Q: The target is the ribonuclease P protein component from Tsuneonella: MTVQTIRKRADFLAANRGVRVARPGFILLAHPNGGRGKRFGITVTKRVGNAVVRNRMKRRFRELLRDALPSEGLADHDHVLIGRDGGIERDFSALREELGVALARAAKGQGDPPRRRARNR

The starting nanobody, numbered sequentially, is: QVQLQESGGGLVQAGGSLRLSCAASGRTDDILATGWFRQAPGKEREFVAAIFEVFDEIKYVDSVKGRFTISRDNSKNTVYLEMNSLKPEDTAVYYCGASDRLLGDMSREKEYKYWGQGTQVTVSS

The predicted pose of the binder on its target:
């Protein structure tokens, strides 16, 4: 089963409407995509490092997603990983286990608590 | 939890300059965007400038373009607003906000989850 990549910025942004599960190395956003199959996207915060460091993290996360999503991905969802500091030196098998837990939680709708909106002063 | 602390406000004459700082502490790796907003007496809080942690994107409100510059120093977890050619109309309490989500519109204050206490900028004529 082939897992496709998310190519449009608008689809990355739409994933914010989905389930959010934060881990030390990444944030998972999982969002229904209207029947377009399992897809993934990766972005990395500037805080992680220079381009070399960020590209290495993207490559590692791509491998994680291609390994996990065929069996553990949510059908007809976009899965966005946002890489962050805690993932730079994190062991690959630890990341893989954490991704599995995050996907299971997303499948149950058990993401992080709803975002608190800022209120006017 | 993320805490934000603004600094650098004060009284300055028209044409002068100030540099505001927004220092973040706590779980700063949750931050995906930082924005500056301002509120003059009797007015709604309005967008000034924002910077994404991803997508290499910066946005300014038109009235400050060419005069204000937003920047980030990741080693200090601090976002700056350099304000040049200040006008009396820039007088306001300046707030920094941070978001833990990818923002479609950085100018919408309701998209920012964390807020500082604000710093007063007063521009005298």
């Amino acid at each position: 089963m082939t897992v496709q990549t998310i190519r449009k910025r608008a689809d990355f942004l739409a994933a914010n409407r989905g389930v959010r599960v934060a881990r030390p190395g990444f944030i998972l956003l999982a969002h229904p995509n209207g029947g377009r199959g399992k897809r993934f996207g990766i972005t990395v915060t500037k805080r992680v490092g220079n381009a070399v460091v960020r590209n290495r993290m993207k490559r590692r996360f791509r491998e994680l997603l291609r390994d996990a999503l065929p069996s553990e991905g949510l059908a007809d969802h976009d899965h966005v990983l946002i890489g962050r500091d805690g993932g730079i030196e994190r062991d690959f098998s630890a990341l893989r286990e954490e991704l599995g837990v995050a996907l299971a939680r997303a499948a149950k709708g058990q993401g992080d608590p709803p975002r608190r909106r800022a209120r006017n002063r | 939890q993320v805490q934000l602390q603004e600094s650098g406000g004060g009284l300055v004459q028209a044409g002068g300059s100030l540099r505001l700082s927004c220092a973040a502490s706590g779980r700063t790796d949750d931050i995906l965007a930082t924005g500056w907003f301002r509120q003059a007496p009797g007015k709604e809080r309005e967008f000034v400038a924002a910077i994404f942690e991803v997508f290499d994107e910066i946005k300014y409100v038109d009235s400050v373009k060419g005069r204000f510059t937003i920047s980030r120093d990741n080693s200090k977890n601090t976002v700056y607003l350099e304000m040049n050619s200040l006008k009396p109309e820039d007088t306001a309490v300046y707030y920094c906000g941070a978001s833990d989500r990818l923002l479609g519109d950085m100018s919408r204050e309701k998209e920012y989850k964390y807020w500082g206490q604000g710093t007063q900028v007063t521009v005298s004529s």

A: All structures and binding outcomes here are predicted, not measured.

Q: The nanobody starts without a reliable pose. True or false: D56A in CDR2 with G104M in CDR3 would cost it binding.

A: True, binding is predicted to fall. The variant also lacks a dependable pose, so contacts cannot explain why. The parent stays.

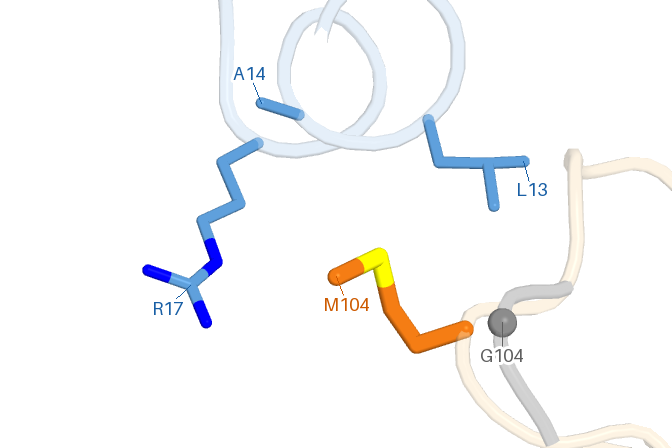
G104M near target L13, A14 and R17, with old side chains gray, new ones orange and target residues blue. Each close-up shows one of several predicted models, with close polar atoms joined by dashes; the discussion ignores those that don't recur across predictions.

Q: How does D56S, paired with S99T in CDR3, change affinity?

A: It probably lowers it, and the pose remains uncertain. Neither change is kept.

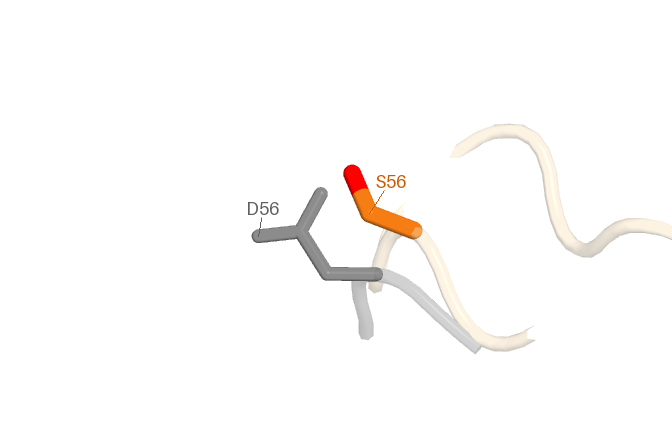
D56S, with the old binder laid onto the new pose and no target residue close enough to draw.

Q: Suppose someone swapped in I31R in CDR1, plus R101S and L102V in CDR3. Would that be an upgrade?

A: No, a predicted downgrade, again without trustworthy contacts to interpret. The parent stands.

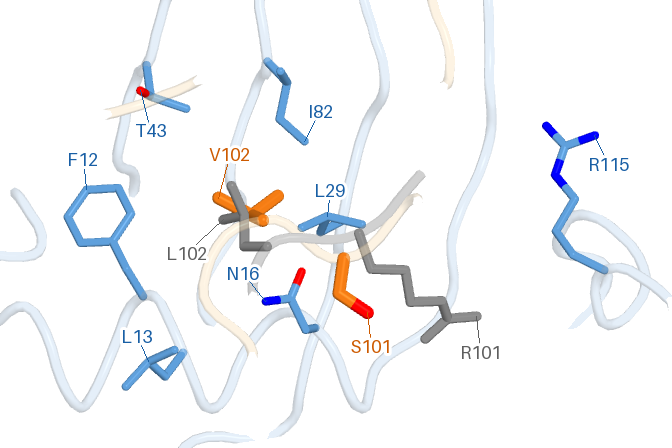
L102V and R101S near target F12, L13, N16 and I82.

Q: Are L102F, L103V and E109L, all in CDR3, likely to make the binder stickier?

A: Yes, likely far stickier, and this becomes the parent. A clear pose emerges, with F102 nestled against target F12, L13, N16, L29, T43, V80 and I82 and hydrogen-bonded through backbone to N16. V103 makes a backbone hydrogen bond to target R9, while L109 has no lasting contact. The large ring plausibly anchors the loop in a mostly hydrophobic pocket, though three changes share the credit.

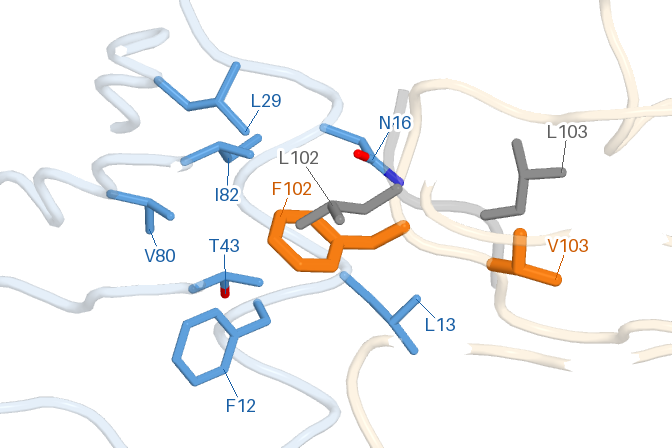
L102F and L103V beside target F12, L13, L29, V80 and I82.

Q: In CDR3, K110 and K113 have no consistent target contact. Do K110E and K113F reduce affinity?

A: No, they are predicted to raise it, and both carry forward. E110 forms a backbone hydrogen bond with target R117, and F113 lies against R115 and R117. Binder D100 gains a salt bridge, and Y114 a hydrogen bond, to target R115. Shedding two positive charges and adding a ring probably suits this arginine-rich tail.

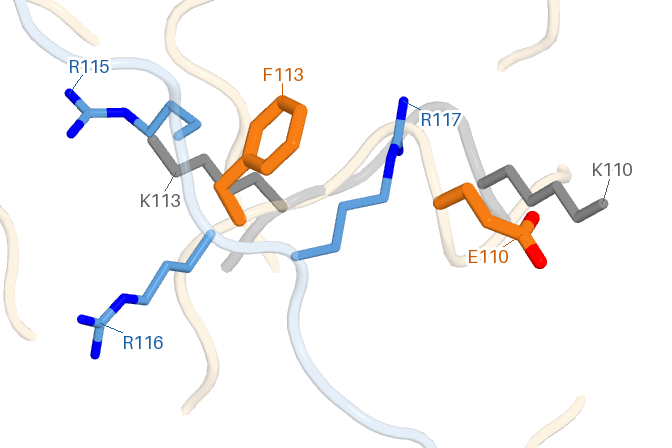
K113F and K110E alongside target R115, R116 and R117.

Q: F102 fills the pocket, L109 now touches target N120, and F113 rests on the tail. Say whether reverting with F102L, L109E and F113K hurts or helps.

A: It hurts badly in the prediction, so the parent stays. L102 retains only target N16 and I82, while E109 and K113 hold no stable contacts. Leucine seems to underfill the pocket, but the lost tail contacts could matter too.

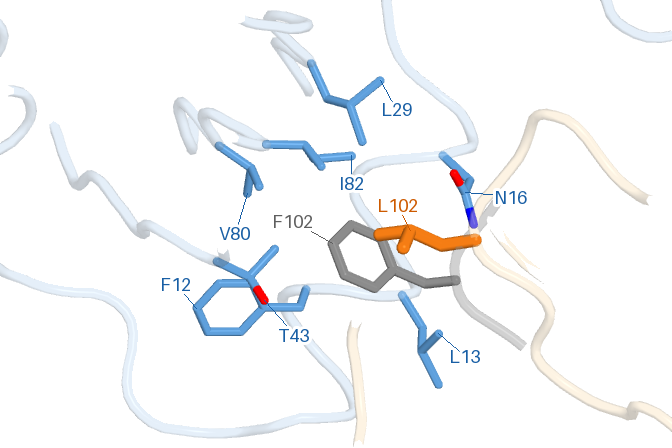
F102L amid target F12, L13, N16, L29, T43, V80 and I82.

Q: E110 has its backbone bond to target R117, and Y114 in CDR3 hydrogen-bonds to R115. True or false: E110V with Y114V would cost binding.

A: True, the predicted loss is large, and both are dropped. V110 sits against target R117 without the bond, and V114 only grazes A118. Valine offers neither a negative charge nor a hydroxyl, which may make it a poor partner for arginines.

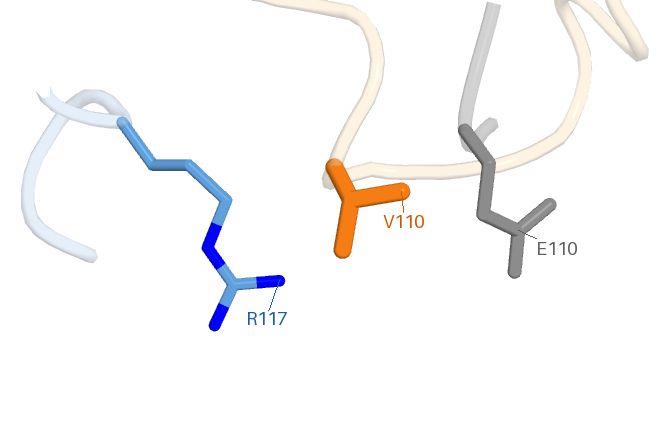
E110V next to target R117.

Q: E57 in CDR2 forms a salt bridge with target R9, and Y112 in CDR3 brushes A118. How do E57D and Y112R change affinity?

A: They probably lower it sharply, and the pose becomes unreliable. Aspartate may be too short for the bridge, or the added arginine may repel the basic tail. The parent stands.

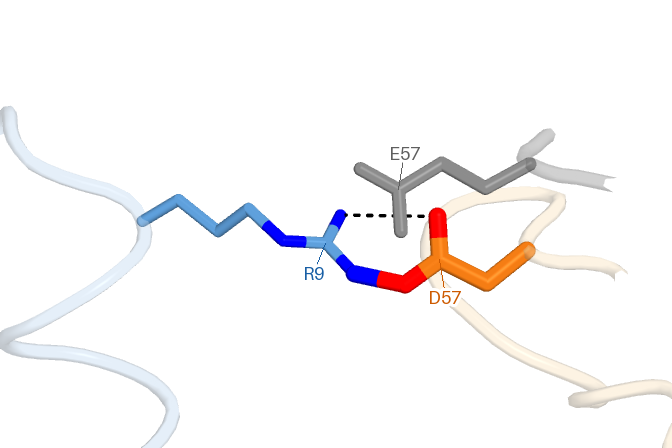
E57D near target R9.

Q: D29 in CDR1 lies against target R84 and D85, bonding to D85's backbone. E57 pairs with target R9, and D100 with R20 and R115. Would swapping in D29W, E57N and D100P be an upgrade?

A: No, a steep predicted downgrade, so none is kept. W29 still meets target R84 and D85 but loses the hydrogen bond. N57 and P100 hardly reach their former partners. Losing three salt bridges is the likeliest cause.

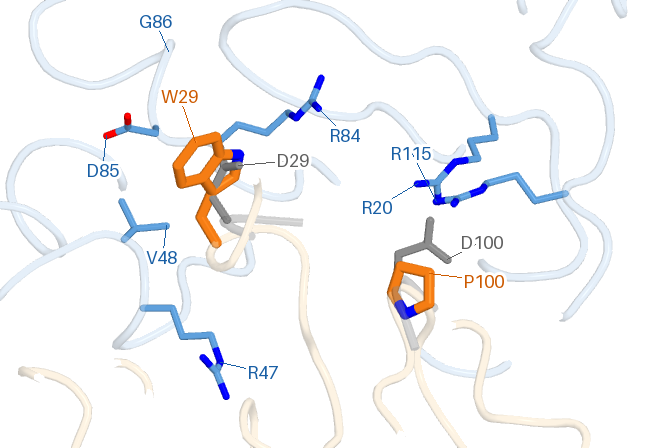
D29W and D100P with target R20, R84, D85 and R115.

Q: D29 also sits close to the like charge of target D85, and F55 in CDR2 leans on target R9 and F12. Are D29S and F55Y likely to make the binder stickier?

A: Yes, likely stickier, giving a new parent. S29 keeps the contacts and backbone bond without the charge repulsion, which may explain the gain. Y55 rests on target R9 alone, and framework N77 picks up a hydrogen bond to target R47.

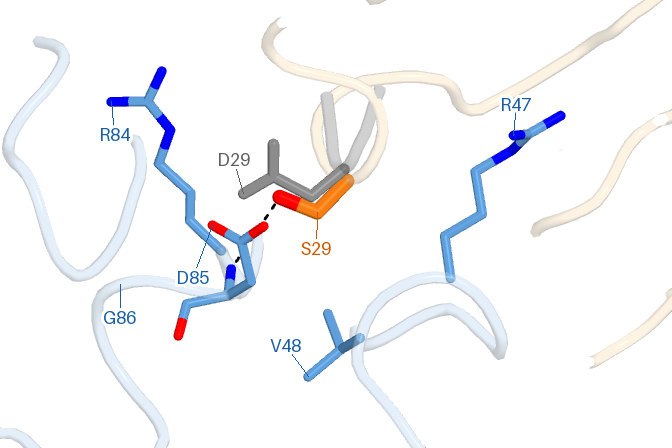
D29S beside target R47, R84 and D85.

Q: Y55 touches target R9, Y112 skims A118, and Y114 bonds to R115. Do Y55F, Y112R and Y114R reduce affinity?

A: Yes, heavily in the prediction, and the parent stays. F55 reaches target R9, F12 and L13, but R112 finds no firm partner and R114 puts positive charge beside R115. Since an earlier parent accommodated F55, the arginines are the stronger suspects.

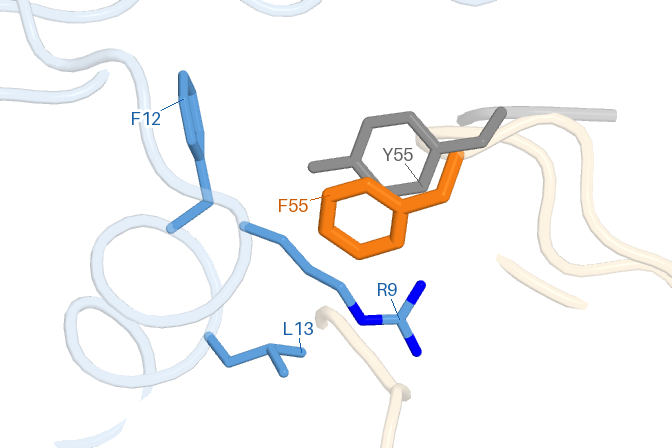
Y55F with target R9, F12 and L13.

Q: D30 in CDR1 forms a salt bridge with target R84. R101 lies against target R20 and R115 despite their matching charge. Say whether D30N with R101N hurts or helps.

A: It is predicted to hurt greatly, and both are discarded. The pose shifts, with N30 hydrogen-bonding to target D85 and N101 making only glancing contacts. The lost bridge and arginine packing apparently outweigh any relief from repulsion.

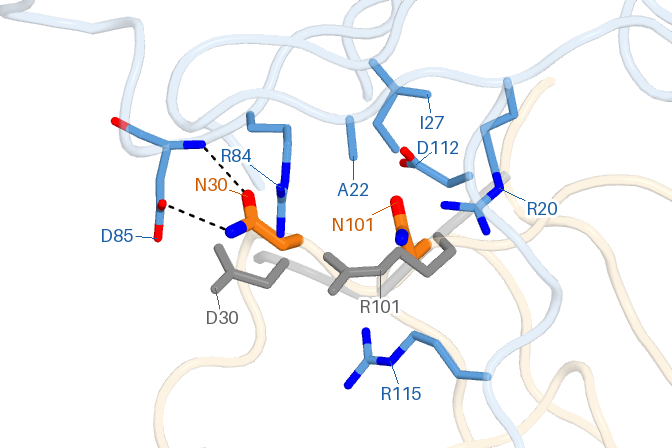
R101N and D30N near target R20, R84, D85 and R115, with the old binder laid onto the new pose.

Q: E53 in CDR2 pairs with target R47, E57 pairs with R9, and V103 just brushes L13. True or false: E53W, E57L and V103I would cost binding.

A: True, much of the predicted binding goes, so the parent remains. W53 presses on target T45 and R47, L57 scarcely meets R9, and I103 makes a backbone bond to R9. Hydrophobic bulk seems a poor substitute for two salt bridges.

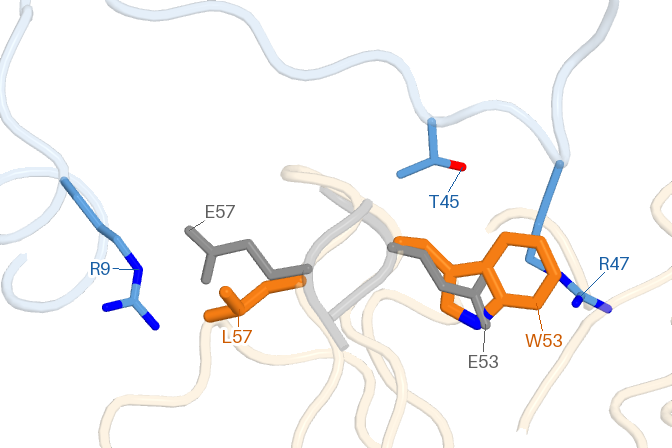
E53W and E57L near target R9, T45 and R47.

Q: D30 pairs with target R84, Y55 leans on R9, and R101 lies along R20 and R115. How do D30T, Y55H and R101L change affinity?

A: They probably lower it a great deal, and none is kept. T30 touches target I27 and R84 without a salt bridge, H55 loses steady contact, and L101 trades target R20 for N16. This again suggests that D30's charge or R101's reach matters, though neither is tested alone.

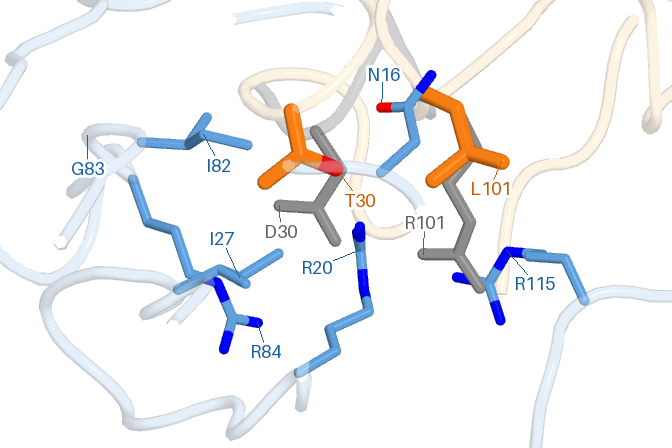
R101L and D30T with target N16, R20, I27, R84 and R115.

Q: I31 rests on target R47, while L109 has no persistent contact in this parent. Would swapping in I31L and L109Y be an upgrade?

A: No, more of a predicted wash, so the parent stays. L31 touches target R47 as isoleucine did, and Y109 reaches N120. The first swap is conservative and the second probably peripheral.

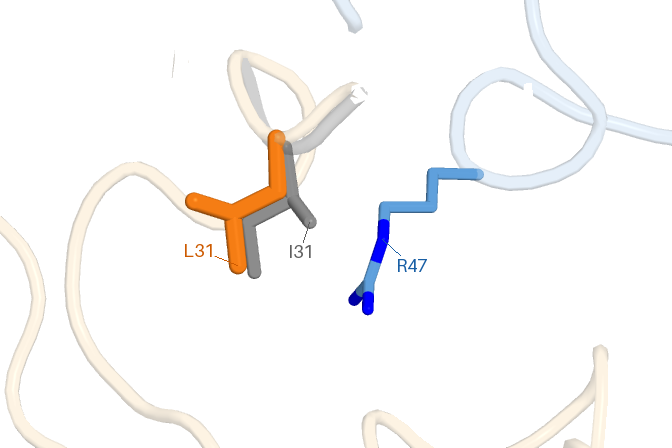
I31L against target R47.

Q: Which design comes out best?

A: The one carrying D29S, F55Y, L102F, L103V, E109L, K110E and K113F. It has a confident modelled interface and is predicted to bind far better than the start: QVQLQESGGGLVQAGGSLRLSCAASGRTSDILATGWFRQAPGKEREFVAAIFEVYDEIKYVDSVKGRFTISRDNSKNTVYLEMNSLKPEDTAVYYCGASDRFVGDMSRLEEYFYWGQGTQVTVSS

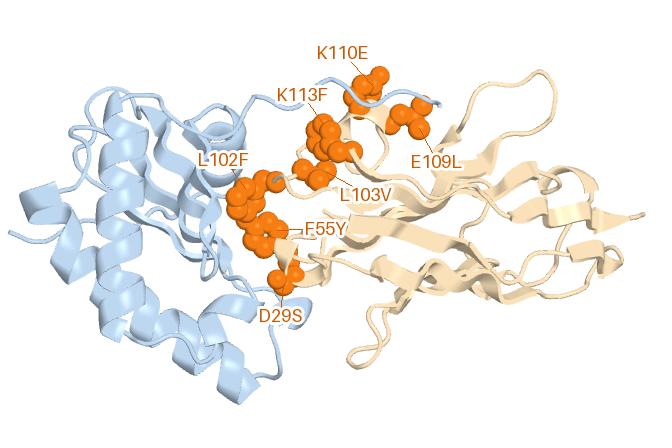
The final complex, with the target pale blue, the binder pale orange and side chains that differ from the start as orange spheres.

Q: What does this target want from a binder?

A: The predictions favor an aromatic anchor surrounded by acidic side chains. Binder F102 fills the pocket lined by target F12, L13, L29, T43, V80 and I82. Around it, binder D30 pairs with target R84, E53 with R47, D56 with K46, E57 with R9, and D100 with R20 and R115. Aromatic F113 and Y114 meet target R115, and Y55 meets R9. Position 29 seems best small, polar and neutral beside target D85.

The predictions argue against shrinking the anchor, removing those acids, or adding positive charge near the target's tail. Binder R101 is an exception worth keeping, perhaps for its packing. Because every variant combines changes, these single-position preferences remain inferences.